# Reading a nanobody interface with a FeoA-like protein

The target is a bacterial protein containing a ferrous iron transporter FeoA-like domain.

Target sequence: MKKSNITAEKQLLLKKLSMANSGDEGRIVSVHGDNRFLSRITSMGLTIGSAINVIQNENKRPILVHARDTMIAINRKECEKILLEVMEK

The binder is a nanobody of 115 residues, with three binding loops, CDR1 to CDR3.

Starting sequence: QVQLVESGGALVQPGGSLRLSCAASGFDPSIFIARWYRQAPGKEREWVAGMRSIGDSTSYEDSVKGRFTISRDDARNTVYLQMNSLKPEDTAVYYCNVNYVPNYWGQGTQVTVSS

Predicted starting complex, target first:
């Protein structure tokens, strides 16, 4: 017997990282940008399929995320290029 | 912003079949989450079926499993709901949603299953 009836197809949202809320838990499903940007994001371990936790998203500040036991601050323009799957609360 | 138009609703007899269409635009065809909901008179809207392009996965509300199939035409921006073995309890206005926008609903399409 399943303990949960939650399914990805029923409860997931697609959000730009720039629009994510503090406490959102998600996976990266898309990253767009030039090769320099893609290389930098990848070197930080932020690739398609990566799990991330959004720690802080406050107006006009870089967005703080936690990924692979590392805290990463990402500029807002860059966060607009990163798409997440996030569970609807 | 995704724009959605549902169609294909009709009056059908119990045991009949019907295919609903959702013409959608403004989304990335390689990365999407599509869902069907329904709302019977006097009831709250309920989720019926969903699919994710990532992982090529689908799921269904228990009462429609084995009877309903959600699908997508890659050549068109169209999501379908194939409904077989229809029952009077399936009578509702059916709504689609692509890339889930919590407060955005189209007009829906009416499905009526009656003798």
């Amino acid at each position: 017997m399943k303990k949960s009836n939650i399914t990805a197809e029923k409860q997931l949202l697609l959000k730009k990282l720039s629009m994510a809320n503090s406490g959102d838990e998600g996976r990266i499903v898309s990253v767009h940008g030039d090769n320099r940007f893609l290389s930098r994001i990848t070197s930080m371990g932020l690739t398609i399929g990566s799990a991330i936790n959004v720690i802080q998203n406050e107006n006009k500040r870089p967005i703080l995320v936690h990924a692979r036991d590392t805290m990463i601050a990402i500029n807002r323009k860059e966060c607009e290029k990163i798409l997440l799957e996030v569970m609807e609360k | 912003q995704v724009q959605l138009v549902e169609s294909g609703g009709a009056l059908v007899q119990p045991g009949g079949s019907l295919r609903l269409s959702c013409a959608a635009s403004g989304f990335d065809p390689s990365i999407f989450i599509a869902r069907w909901y329904r709302q019977a008179p006097g009831k709250e809207r309920e989720w019926v079926a969903g699919m994710r392009s990532i992982g090529d996965s689908t799921s269904y509300e228990d009462s429609v499993k084995g009877r309903f199939t959600i699908s997508r035409d890659d050549a068109r921006n169209t999501v379908y709901l194939q409904m077989n073995s229809l029952k009077p309890e399936d009578t509702a206005v059916y709504y689609c949603n692509v890339n889930y926008v919590p407060n955005y609903w189209g007009q829906g399409t009416q499905v009526t299953v009656s003798s």

Numbering is sequential along each chain and follows no antibody scheme. The site on the target runs from a helical stretch, including Glu9 and Lys10, into a strand carrying Leu12, Leu13 and Leu14. Other strands contribute Arg27, Val29, Leu83 and Glu85, and a loop adds Ile48.

All structures and binding effects here are computed and would need confirming by experiment. Each variant is made from, and compared with, the current lead, the best design so far.

## Arg52Ala

The binder's Arg52, in CDR2, rests against target Ala8 and Glu9 and forms a salt bridge with Glu85. Is alanine worth trying here?

Probably not; binding is predicted to fall. The variant has no reliable modelled pose, but alanine can supply neither the charge nor the reach for that salt bridge, a likely reason for the loss.

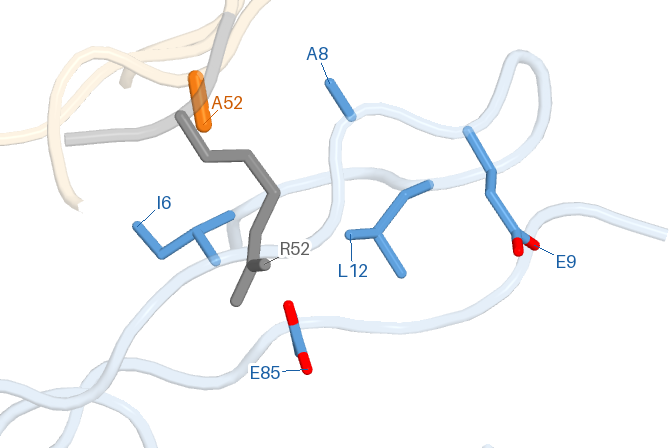
Arg52Ala is shown with the old side chain in gray, the new one in orange, and target residues including Ala8, Glu9 and Glu85 in blue. Here and below, any dashes link polar atoms that lie close in one sampled model; the text follows the consensus of the predictions, so the two can differ.

## Ile31Trp and Met51Arg

In the binder, Ile31 of CDR1 lies against target Val29, Ser30 and Leu83, while Met51 of CDR2 only grazes target Glu9. Is binding impaired by tryptophan at 31 together with arginine at 51?

Yes, it is predicted to be impaired, and the binder's placement becomes uncertain. Either the bulky ring or the new charge could be responsible.

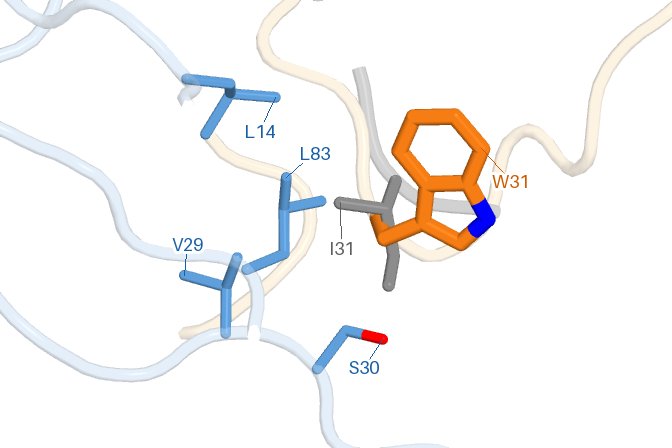
Ile31Trp is shown with target Leu14, Val29, Ser30 and Leu83.

## Ile33Leu and Tyr100Trp

The binder's Ile33, in CDR1, touches target Leu12 and Leu14. Its Tyr100, in CDR3, touches target Leu13 and Glu88, hydrogen bonding to the latter. Do leucine at 33 and tryptophan at 100 strengthen binding?

No, predicted binding gets much weaker, and no dependable pose emerges. Both replacements keep the general chemistry but alter shape, which may matter here, although their effects cannot be separated.

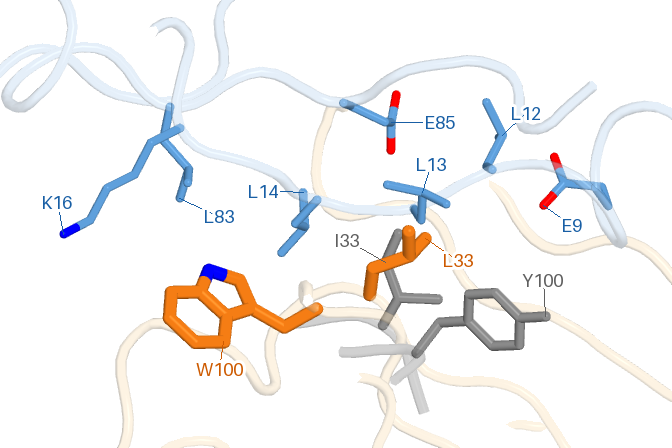
Ile33Leu and Tyr100Trp appear with target residues including Leu12, Leu13, Leu14 and Leu83.

## Ile54Phe and Ser59Gly

In the binder's CDR2, Ile54 contacts target Val29, and Ser59 touches and hydrogen bonds to target Thr7 and Glu9. Does a variant with phenylalanine at 54 and glycine at 59 bind more tightly than the current lead?

Yes, it is predicted to, and both replacements are carried forward. Phe54 reaches target Arg27 and Ile48 as well as Val29, while Gly59 only brushes Glu9. Binder Ile33 gains target Leu13 and Glu85, and framework Trp47 gains Glu9, though Arg52 loses Ala8 and Tyr100 loses Leu13. Broader packing may outweigh the lost hydrogen bonds, but neither replacement can be credited alone.

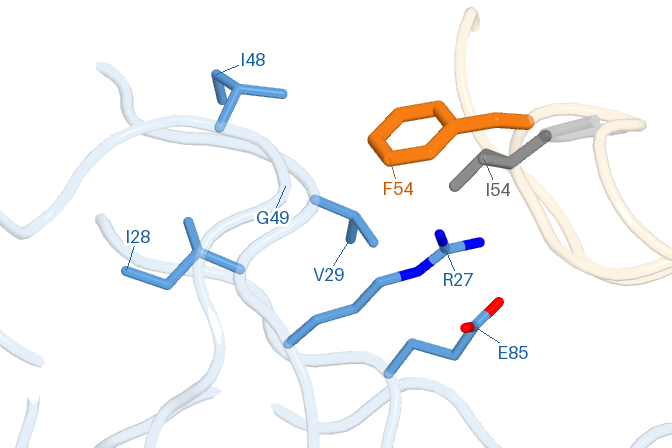
Ile54Phe is shown among target residues including Arg27, Val29 and Ile48.

## Arg52Tyr

The binder's Arg52 now lies against target Leu12 and Glu85, keeping its salt bridge but sitting near the like charge of target Arg27. Is binding worse or better with tyrosine?

Much worse, by prediction, with no trustworthy pose. Since alanine also fares poorly, the salt bridge probably matters more than any relief from repulsion.

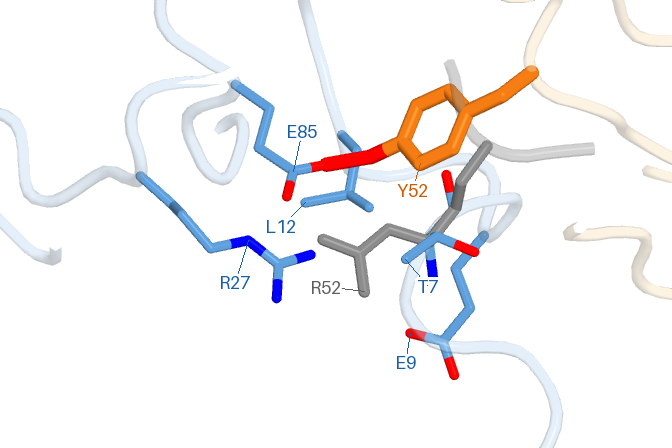
Arg52Tyr appears with target Thr7, Glu9, Leu12, Arg27 and Glu85.

## Asp56Val

Asp56, in the binder's CDR2, forms a salt bridge with target Arg27. Would valine be a favourable replacement?

No, it is predicted to be unfavourable. Val56 makes no lasting contact with the target. Binder Phe54 loses its packing against Arg27, Ile33 loses target Glu85, and Ser53 loses its backbone hydrogen bond to Glu85. The charge pair seems to help seat the surrounding loop.

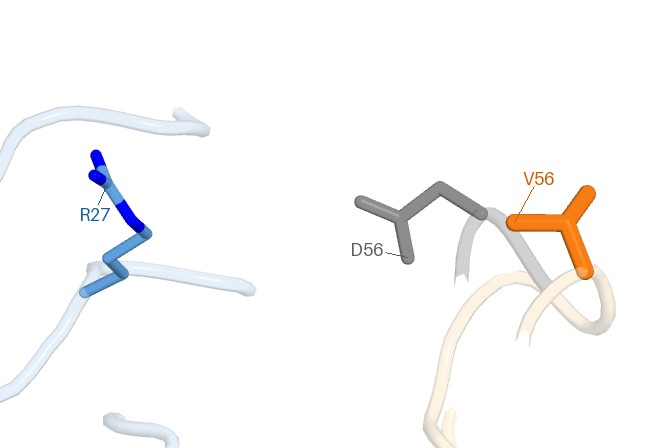
Asp56Val is shown beside target Arg27.

## Val101Leu

Val101, in the binder's CDR3, leans on target Leu14. Is leucine worth putting in its place?

Not for binding; little change is expected, and valine stays. Leu101 touches target Leu83 as well as Leu14, while binder Ile33 loses contact with Glu85. The gain and loss may cancel.

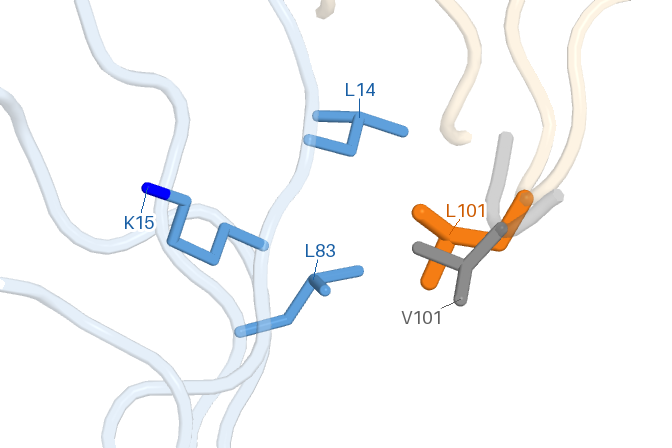
Val101Leu appears with target Leu14, Lys15 and Leu83.

## Pro102Lys

Pro102, in the binder's CDR3, has no consistent contact with the target. Is binding impaired by lysine here?

Not at all; it is predicted to improve, and Lys102 joins the current lead. The lysine has no consistent contact either, and binder Val101 loosens from target Leu14, so the contacts do not explain the gain. Altered loop flexibility or overall charge might contribute.

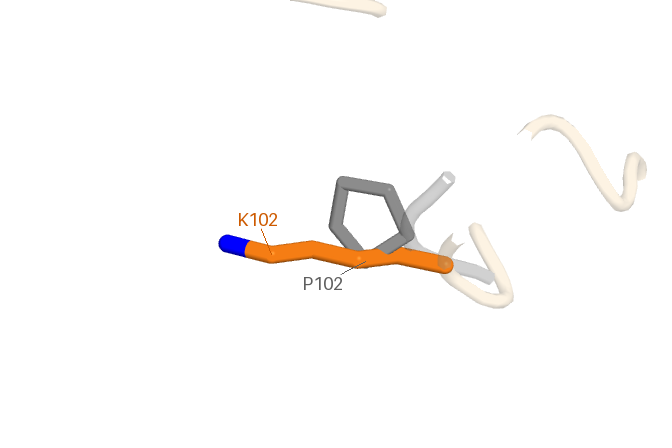
Pro102Lys is shown with no target residue near enough to draw.

## Ile33Glu

The binder's Ile33 now nestles against target Leu12, Leu13, Leu14 and Glu85. Does glutamate strengthen binding?

No, computed binding gets far weaker, and the variant cannot be placed reliably. A negative charge is probably costly among leucines and beside another carboxylate.

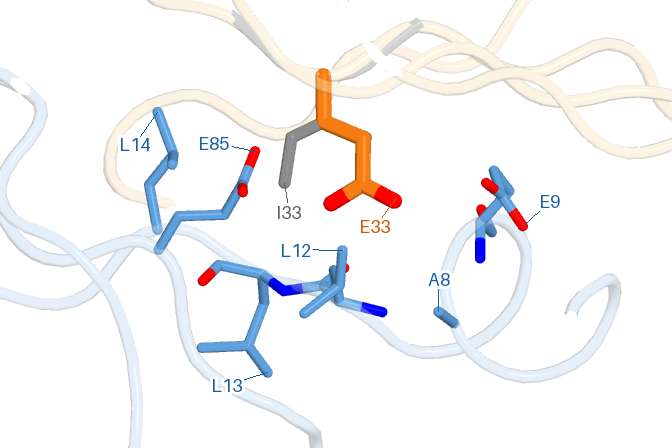
Ile33Glu is laid onto the earlier design's pose, with target residues including Leu12, Leu13, Leu14 and Glu85.

## Arg35Glu and Val101Met

The binder's Arg35, in CDR1, hydrogen bonds to the backbone of target Glu9, Lys10 and Leu12 and rests on Lys10. Its Val101 just skims target Leu14 and Leu83. Does a variant with glutamate at 35 and methionine at 101 bind more tightly?

No; predicted binding is far weaker, and the pose is uncertain. Glutamate cannot donate hydrogen bonds to backbone carbonyls as arginine does, which is a plausible cause, though methionine may contribute.

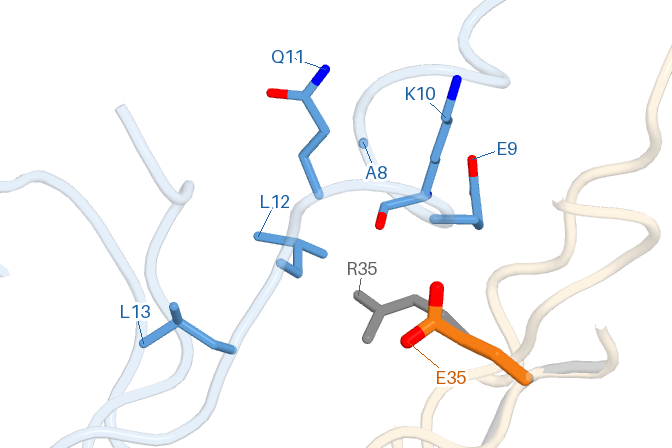
Arg35Glu is laid onto the earlier design's pose, beside target Ala8 through Leu13.

## Arg35Pro and Asn99Gly

Binder Arg35 holds the target backbone at Glu9, Lys10 and Leu12. Asn99, in CDR3, touches target Leu13 and hydrogen bonds to the backbone of Leu14. Is binding worse or better with proline at 35 and glycine at 99?

Far worse, according to the prediction, which yields no credible pose. Both hydrogen bonding side chains are gone, and the replacements might also disturb the nanobody's fold. The share of each is unknown.

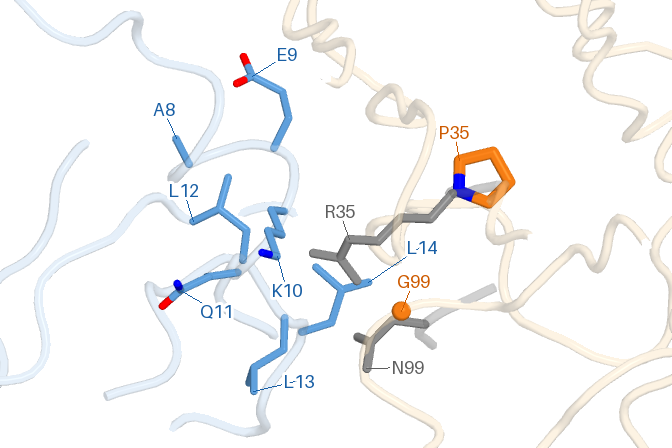
Arg35Pro and Asn99Gly are laid onto the earlier design's pose, beside target Ala8 through Leu14.

## Arg35Tyr and Val101Gln

The current lead has Arg35 bonded to the target backbone and Val101 lightly touching target Leu14 and Leu83. Would tyrosine at 35 with glutamine at 101 be favourable?

No, the pair is predicted to be strongly unfavourable. Tyr35 touches target Ile6 and Gln11 but keeps a backbone hydrogen bond only to Leu12. Gln101 meets target Lys16 and Leu83. Among other shifts, binder Trp47 trades target Glu9 and Lys10 for Ala8, and binder Ser57 loses its hydrogen bond to Glu9. The new packing apparently cannot replace the polar network, though neither replacement is tested alone.

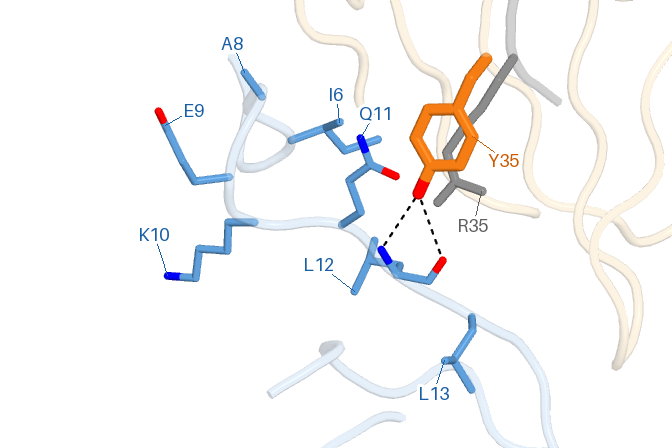
Arg35Tyr appears with target residues including Ile6, Glu9, Lys10, Gln11 and Leu12.

## Tyr100Pro

The binder's Tyr100 now sits against target Leu83. Is proline worth trying?

Probably not; a large fall in binding is predicted. Pro100 only grazes target Leu14, and neighbouring Asn99 loses its packing against target Leu13. Removing the ring and constraining the backbone probably both hurt CDR3's fit.

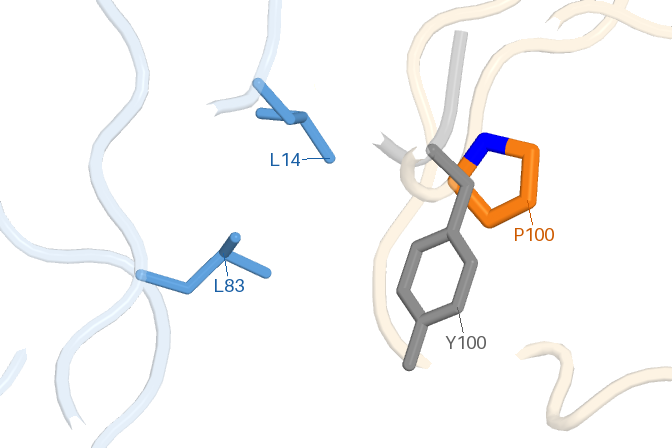
Tyr100Pro is shown with target Leu14 and Leu83.

## Gly59Arg

The binder's Gly59 makes only glancing contact with target Glu9. Is binding impaired by arginine?

Yes, it is predicted to be impaired. Arg59 merely brushes target Asn5 and Glu9, forming no salt bridge, and binder Ser57 loses its hydrogen bond to Glu9. The long side chain may disturb this edge of the interface despite its complementary charge.

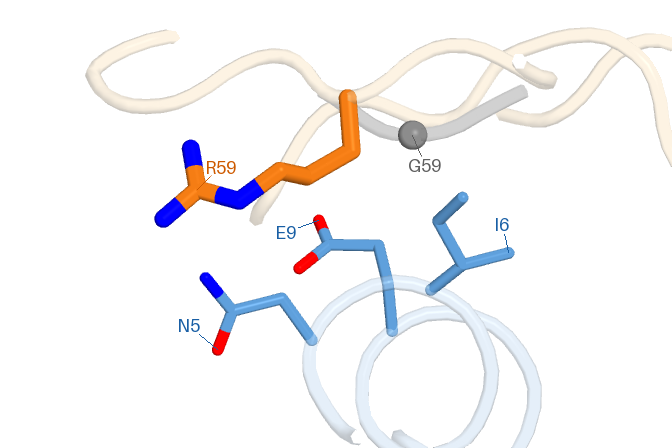
Gly59Arg appears with target Asn5, Ile6 and Glu9.

## Ile33Phe

Binder Ile33 contacts target Leu12, Leu13, Leu14 and Glu85. Does phenylalanine strengthen binding?

No, modelled binding gets much weaker, with no reliable pose. The ring is probably too large. Alongside the glutamate and paired leucine variants, this suggests that shape matters here as well as hydrophobicity.

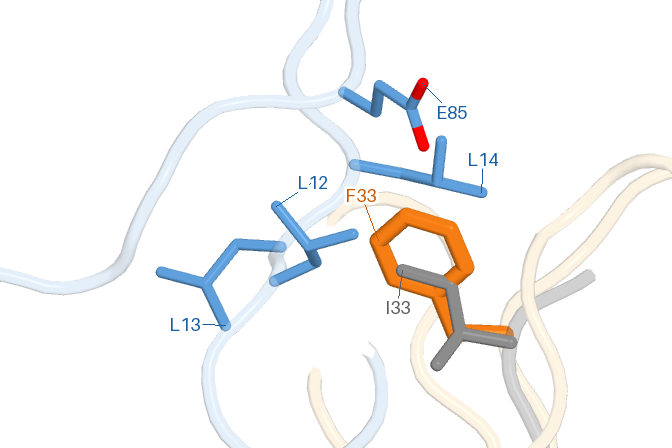
Ile33Phe is shown with target Leu12, Leu13, Leu14 and Glu85.

## Ile31Ser

The binder's Ile31 now rests on target Val29. Does the serine variant bind more tightly than the current lead?

No, predicted binding is essentially unchanged, and isoleucine stays. Ser31 scarcely reaches target Leu14 and Val29. However, binder Asp28 gains a hydrogen bond to target His32, and binder Ser53 gains a backbone hydrogen bond to Arg27 and contact with Val29. These may make up for the lost packing.

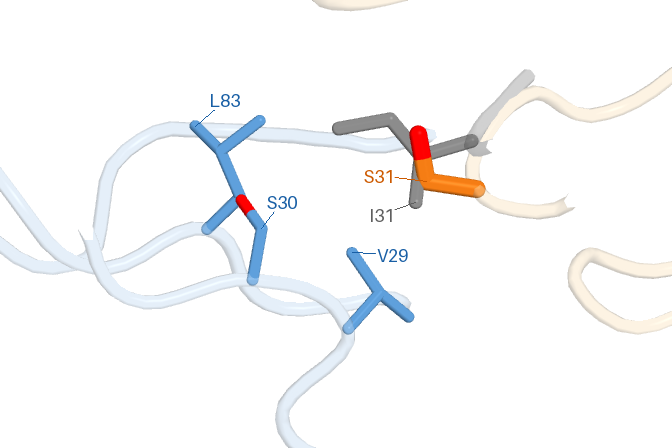
Ile31Ser appears with target Val29, Ser30 and Leu83.

## Phe54Leu

The binder's Phe54 covers target Arg27, Val29 and Ile48. Is binding worse or better with leucine?

Better, by prediction, and this variant becomes the current lead. Leu54 keeps the same partners, while binder Ser53 gains contact with target Leu14. The smaller side chain may let CDR2 settle more closely.

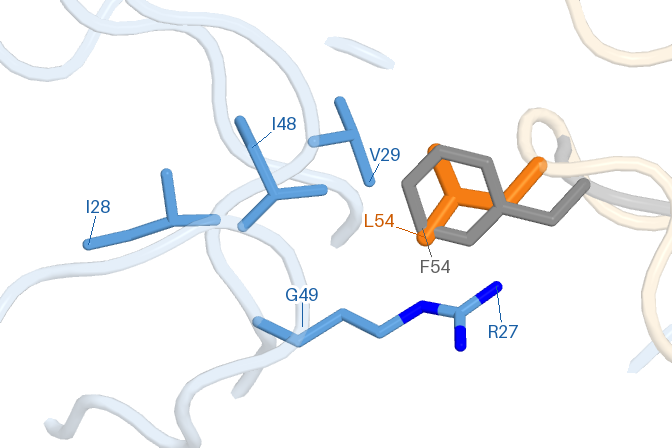
Phe54Leu is shown among target residues including Arg27, Val29 and Ile48.

## Ile54Leu, Ser59Gly and Pro102Lys together

The best design overall carries these three replacements. It is predicted to bind far better than the starting nanobody, and its interface is modelled with confidence.

Final sequence: QVQLVESGGALVQPGGSLRLSCAASGFDPSIFIARWYRQAPGKEREWVAGMRSLGDSTGYEDSVKGRFTISRDDARNTVYLQMNSLKPEDTAVYYCNVNYVKNYWGQGTQVTVSS

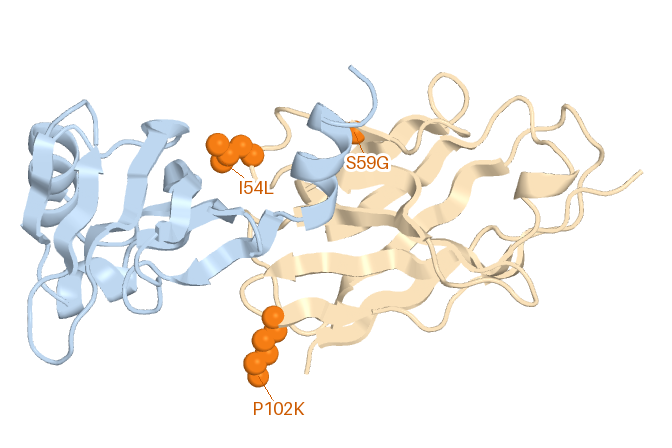
The whole final complex shows the target in pale blue, the binder in pale orange, and side chains that differ from the start as orange spheres.

## What this target wants from a binder

At the centre, the predictions favour binder Ile33 against the target's leucine strand, with Arg35 and Asn99 hydrogen bonding to the target backbone. The evidence for those two polar residues comes from their contacts and from paired replacements only. The predictions also favour salt bridges from binder Arg52 to target Glu85 and from binder Asp56 to target Arg27, along with Tyr100 against target Leu83.

Position 54 suits a hydrophobic side chain spanning target Arg27, Val29 and Ile48, with leucine ahead of phenylalanine. Glycine is preferred to arginine at 59, and lysine to proline at 102. Position 31 tolerates serine, and 101 tolerates leucine.

The predictions argue against a negative charge or an aromatic ring at 33, proline at 100, breaking either salt bridge, and giving up the hydrogen bonds to the target's backbone.